Designing a minibinder against a gammaproteobacterial phage tail assembly protein

The starting design is a 90-residue minibinder that lays two helices against its target, a phage tail assembly protein from Gammaproteobacteria. All structures and binding effects here are predicted by computation, not measured in a laboratory.

Target sequence: MAKDKGAVKVIEPVTLDTPIKRGDTEITQVYVKKPNSGSLRGTSLTDLMGMDVVGLMKVLPRITNPSLTEVEIQNMDPADLVQLGSELVGFLLPKSALPGYQED

Starting design: EEEEEEEDADRRRDRRVIMAALRAFQRGFAAVISVAQSNAGDDDDEEDQDDEQIAALIAMILAALLADLKSAVRDVKRRRAERRRRRERE

Predicted complex (target, then binder):
């Protein structure tokens, strides 16, 4: 127990540097959910893994919580957008390739 | 007035840095995929062990590219936080 190096599989929210305003409220944290085949419809897996922005704009609304609109994604801060996209790409990689998989 | 111009310049610089990091990721990804496609086209026969080793290497390279991109985003966000703290002290 005390020597548990535990692979961390917790999905942490992305904290937006530039909150997205929705009327009286603001979105400051966004969770990126693991996509399924329906979430990826209309895009190529290769394009998404390569961080194609058009593909990201199609898929991110389907897998973000709260769900972001394409307009919000078009207008969001680029650092936040790239961060969200990098989380999606991480779900598309095999688990064995991720840093948290290795044994020390 | 000068503060507005400085903030606009910082925002443009941050955007350039992020877009450059994204393009570097995209170029690295394209290079890896090009190598993978070249290797797959040569292996019509059964070379299962070599294919497994190559796939693992490709996955490791893609994970490293992704880690570098995430690091660039973190660096930009850290610089923004430092600028905010500096403005609060002034």
């Amino acid at each position: 127990m005390a020597k548990d190096k535990g692979a961390v599989k917790v999905i942490e929210p992305v904290t937006l540097d530039t909150p997205i305003k929705r009327g009286d409220t603001e979105i400051t944290q966004v969770y990126v959910k693991k996509p399924n085949s329906g979430s990826l419809r209309g895009t190529s897996l290769t394009d998404l893994m390569g961080m194609d922005v058009v593909g990201l704009m199609k898929v991110l609304p389907r897998i973000t919580n709260p769900s972001l609109t394409e307009v919000e994604i078009q207008n969001m801060d680029p650092a936040d957008l790239v961060q969200l996209g990098s989380e999606l790409v991480g779900f598309l990689l095999p688990k064995s390739a991720l840093p948290g998989y290795q044994e020390d | 007035e000068e503060e507005e111009e400085e903030e606009d310049a910082d925002r443009r610089r941050d955007r350039r840095v992020i877009m450059a990091a994204l393009r570097a990721f995209q170029r690295g990804f394209a290079a890896v995929i090009s190598v993978a496609q070249s290797n797959a086209g040569d292996d019509d026969d059964e070379e299962d062990q070599d294919d497994e080793q190559i796939a693992a290497l490709i996955a490791m390279i893609l994970a490293a590219l992704l880690a570098d991109l995430k690091s660039a985003v973190r660096d930009v966000k850290r610089r923004r936080a430092e600028r905010r703290r500096r403005r609060e002290r002034e």

Binder helix 1 covers the target's Thr46, Met49 to Met51, and the area around Pro78. Helix 2 rests nonpolar side chains on target Val82, Val89 and Leu93, and pairs positive charges with target Asp17, Asp77, Asp80 and Glu87. Each round mutates the best binder so far, called the template, and is compared with it.

1. What do A9R, F25Y, F29H and M60K do? Prediction: The calculation favors them, and this design becomes the template. Binder Tyr25 still lies against target Gly50 and Met51 and adds a hydrogen bond to the Met49 backbone, while binder Lys60 bonds to the target's Ser96 backbone. The binder's His29 keeps phenylalanine's contacts, and Arg9 makes no lasting ones. The new bonds plausibly help, though no mutation is isolated.

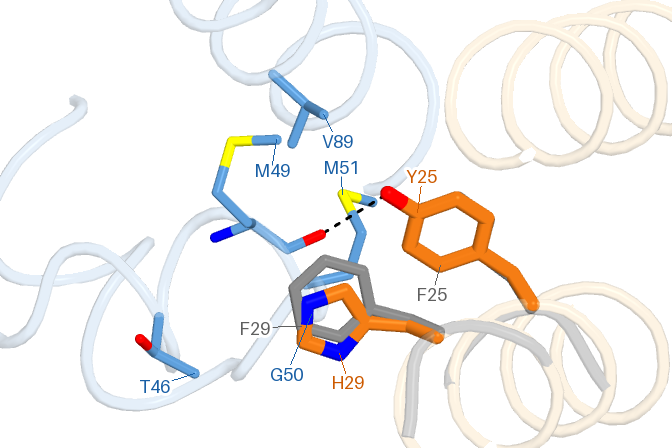
F25Y and F29H near target Thr46, Met49, Gly50 and Met51, with old side chains gray, new ones orange and target residues blue. Each close-up shows one of several predicted models, with close polar atoms joined by dashes; only those that persist from model to model count as bonds in the text.

2. How do L22K, Y25L, A59P and L69F fare? Prediction: They are strongly disfavored, and the template stays. No reliable bound arrangement emerges. Lysine brings charge where leucine met target Met51, and proline may disturb binder helix 2.

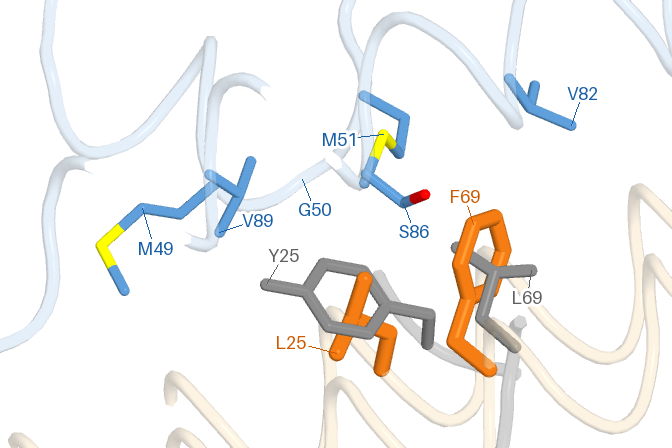
Y25L and L69F near target Met49, Met51 and Val82.

3. What follows from R15Y, Y25L, A59Y and A63W? Prediction: Binding is predicted to weaken greatly, so none is kept. Binder Tyr59 and Trp63 spread further over the target around Leu93 and Pro94. However, binder Leu25 loses the bond to target Met49, and binder Gln26 switches its backbone partner from target Met51 to Gly50. Added bulk apparently cannot offset this disruption.

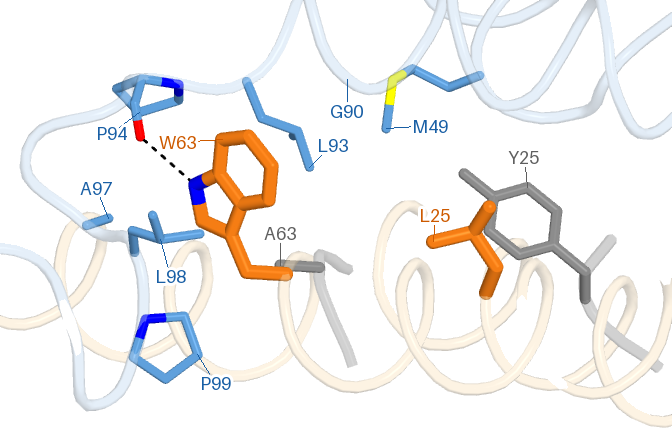
A63W and Y25L near target Met49, Leu93, Pro94 and Ala97.

4. What about M19A, L66Q, L69R and K77Y? Prediction: The calculation heavily disfavors them, leaving the template unchanged. The binder's placement is uncertain. Polar side chains replace leucines that covered target Val82 and Val89, and tyrosine cannot form lysine's salt bridge with target Asp80; either could be costly.

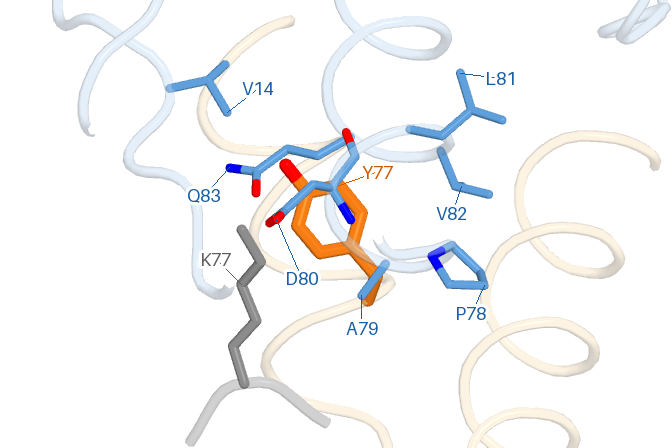
K77Y, overlaid on the template's pose, near target Ala79, Asp80 and Gln83.

5. How do H29F, A56M, K60R and A72V compare? Prediction: Computed binding is essentially unchanged, and the template stays. Binder Phe29 meets target Thr46, Met49 and Gly50 as histidine does, suggesting either ring fits. Binder Arg60 lacks the bond to target Ser96, while Met56 and Val72 on the binder find no stable partner.

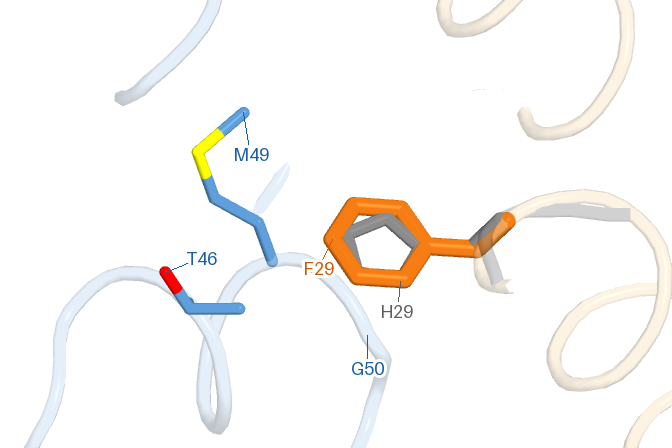
H29F near target Thr46, Met49 and Gly50.

6. What happens with E7I, R15D, L62I and K70R? Prediction: They are predicted to strengthen binding, and all four enter the template. Binder Arg70 keeps the salt bridge to target Glu87 and adds a hydrogen bond to the Ser86 backbone, a possible source of the gain. Binder Ile62 still meets target Leu93, and binder Ile7 has no regular contact. The gain comes even though binder Asp15 sits near the like charge of target Asp77.

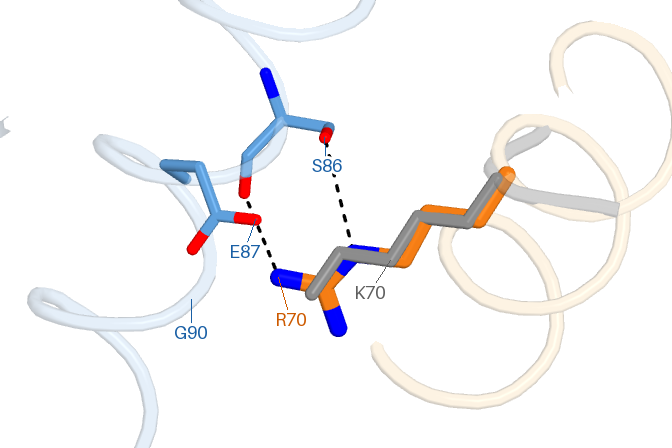
K70R near target Ser86, Glu87 and Gly90.

7. Where do D15N, Y25F, L66F and K77E lead? Prediction: Modelled binding weakens sharply, and they are dropped. Binder Lys77 has a salt bridge to target Asp80 and hydrogen bonds to Gln83 and the Thr15 backbone. Glutamate loses all of these and is probably repelled by the acidic patch. Binder Phe25 also forfeits the bond to target Met49.

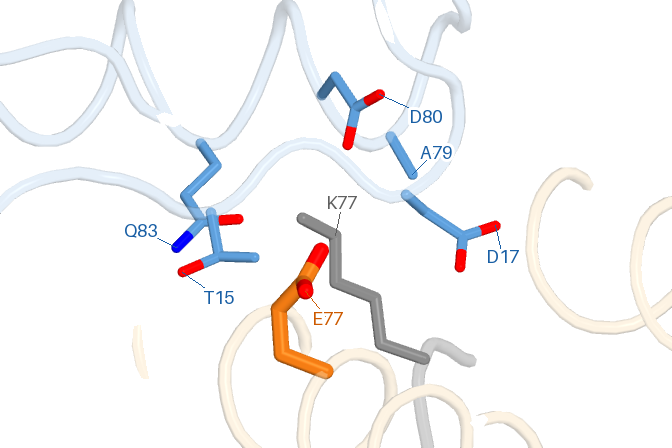
K77E near target Thr15, Asp17, Asp80 and Gln83.

8. What do D15G, Y25F, L69N and V73E do? Prediction: The calculation strongly disfavors the set, so the template stands. No dependable complex is found. Asparagine and glutamate probably suit target Val82 poorly compared with the nonpolar leucine and valine they replace.

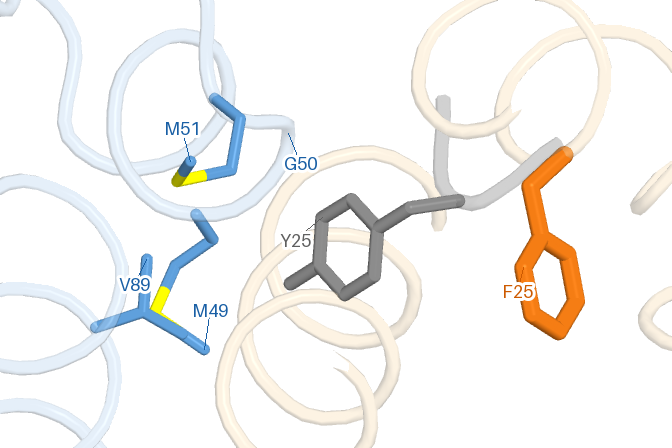
Y25F, overlaid on the template's pose, near target Met49, Gly50 and Met51.

9. How do L22F, Y25E, L66M and R80M fare? Prediction: Much weaker binding is expected, and none carries forward. The new contacts cannot be trusted. Losing the ring against target Gly50 and Met51, or arginine's salt bridges to target Asp17 and Asp77, could contribute.

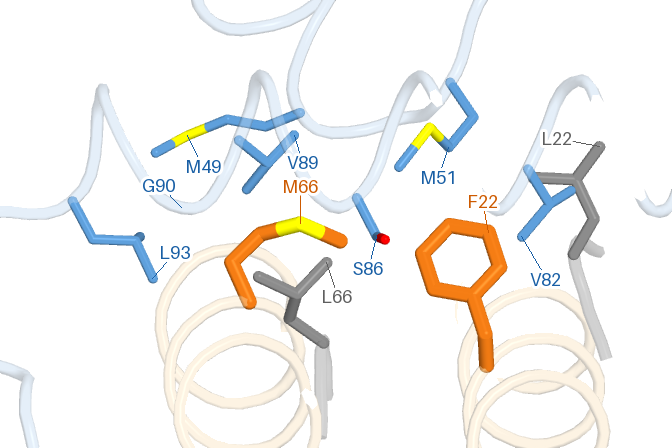
L66M and L22F near target Met51, Val82, Ser86 and Val89.

10. What about I33P, A59S, A63M and R70V? Prediction: They are disfavored by the calculation and set aside. Binder Val70 only grazes target Ser86, losing arginine's hydrogen bond there and its salt bridge to Glu87. Binder Ser59 and Met63 give up the alanines' close fit against target Pro94, Ala97 and Leu98, which may add to the cost.

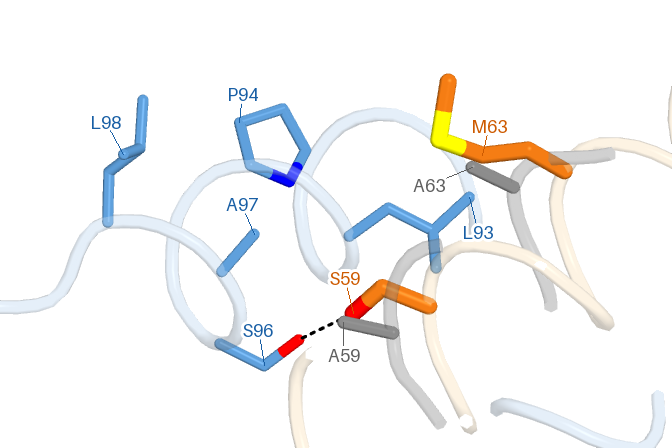
A63M and A59S near target Leu93, Pro94, Ala97 and Leu98.

11. What follows from D15L, A63M, V73F and K77M? Prediction: Computed binding weakens greatly, and the template remains. Uncharged binder Met77 rests on target Asp17 without any of lysine's polar bonds, and binder Phe73 trades target Val82 for Ala79. These losses seem to outweigh any relief from removing the negative charge at binder position 15.

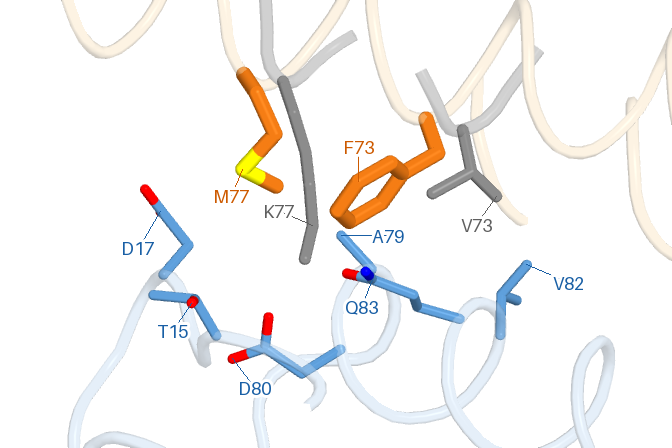
K77M and V73F near target Asp17, Ala79, Asp80 and Val82.

12. How do D15F, I18V, V73Y and R84Y compare? Prediction: This set is heavily disfavored and is not kept. Binder Val18 retains isoleucine's partners, and binder Tyr73 gains a hydrogen bond to target Ser86. Yet binder Arg70 loses its salt bridge to target Glu87, perhaps because the nearby tyrosine crowds it.

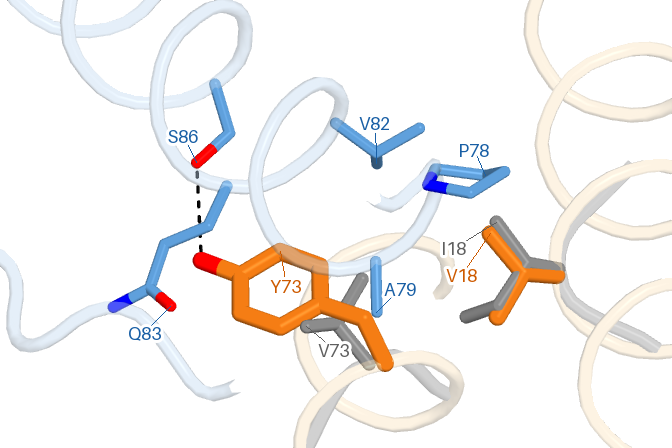
V73Y and I18V near target Pro78, Val82, Gln83 and Ser86.

13. What happens with M19Y, A59I, R80H and R84K? Prediction: They are predicted to weaken binding, so the template holds. Binder His80 hydrogen-bonds to target Asp17, where arginine formed salt bridges with both Asp17 and Asp77. A shorter, mostly neutral side chain likely suits these acids less well. Binder Ile59 still contacts target Pro94.

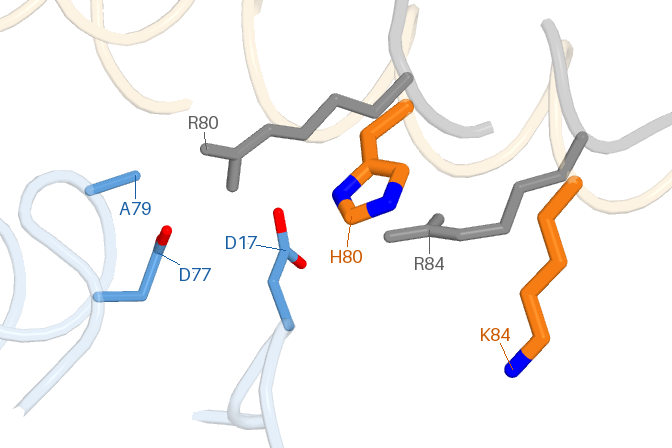
R80H and R84K near target Asp17, Asp77 and Ala79.

14. Where do L22I, I33K, I62Y and L69F lead? Prediction: The calculation disfavors them by a wide margin, and they are dropped. Binder Lys33, Tyr62 and Phe69 all reach more of the target. However, binder Ile22 no longer meets target Met51, binder Gln26 loses its bond there, and binder Val73 leaves target Val82. The larger rings may wedge the surfaces apart.

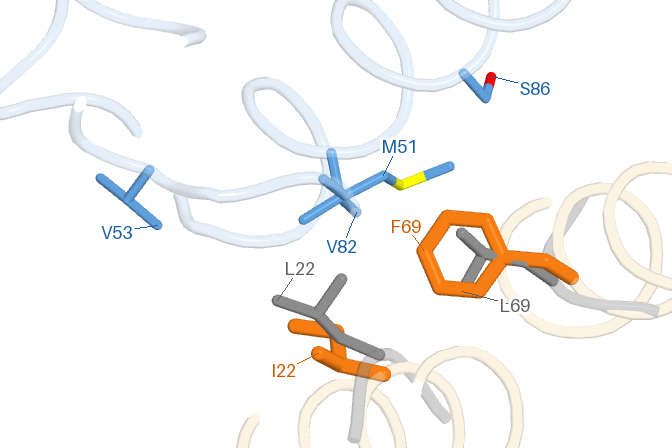
L69F and L22I near target Met51, Val82 and Ser86.

15. What do H29P, K60L, L69Q and R84M do? Prediction: Binding is expected to be far weaker, and the template stays. The model settles on no clear placement. Proline may distort binder helix 1 beside target Met49, and glutamine puts a polar group where leucine covered target Val82.

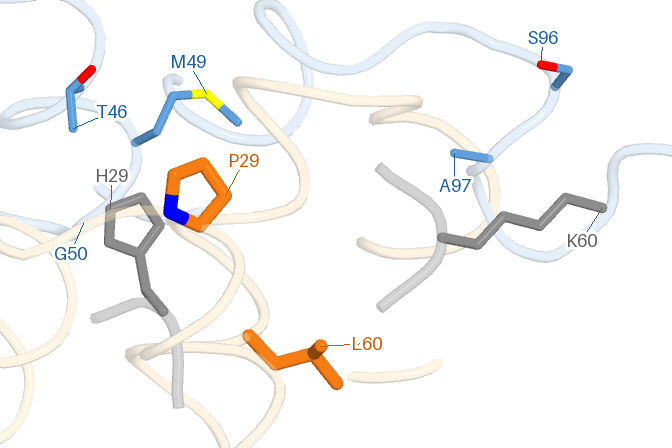
H29P and K60L, overlaid on the template's pose, near target Thr46, Met49, Ser96 and Ala97.

16. How do H29Y, I33N, R70K and K77R fare? Prediction: The calculation disfavors them, and none is adopted. Binder Tyr29 keeps histidine's contacts, and both charge-preserving swaps keep their salt bridges. But binder Lys70 loses the hydrogen bond to target Ser86, and binder Arg77 the one to target Gln83, suggesting that shape matters alongside charge.

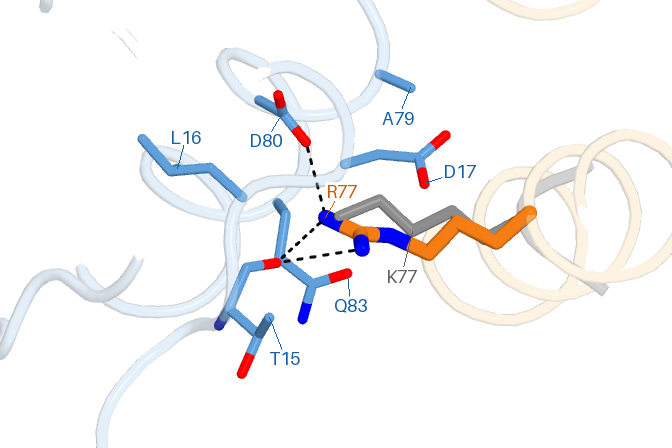
K77R near target Thr15, Asp17, Asp80 and Gln83.

The best design by prediction is the round 6 template, which carries A9R, F25Y, F29H and M60K from round 1, plus E7I, R15D, L62I and K70R.

Final design: EEEEEEIDRDRRRDDRVIMAALRAYQRGHAAVISVAQSNAGDDDDEEDQDDEQIAALIAKIIAALLADLRSAVRDVKRRRAERRRRRERE

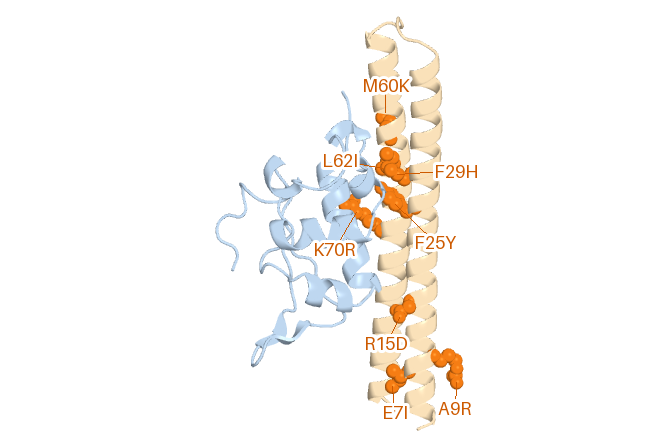
The final complex, with the target pale blue, the binder pale orange and side chains that differ from the start as orange spheres.

What does this target want? Because mutations come in groups, each preference is an inference. The predictions favor positive binder side chains facing the target's acids: Arg70 at Glu87, Lys77 at Asp80, and Arg80 at Asp17 and Asp77. They favor moderately sized nonpolar binder residues (Ile18, Leu22, Ile62, Leu66, Leu69 and Val73) over the target surface around Met51, Val82, Val89 and Leu93, with small alanines at binder positions 59 and 63. Along target Met49 to Met51, they favor hydrogen bonds to the backbone from binder Tyr25 and Gln26, with histidine or phenylalanine at binder position 29.

Disfavored binders suggest what to avoid: polar residues at 66, 69 or 73, bulky rings in the nonpolar core, proline within the helices, replacing Tyr25, and losing the charges or hydrogen bonds at 70, 77 and 80.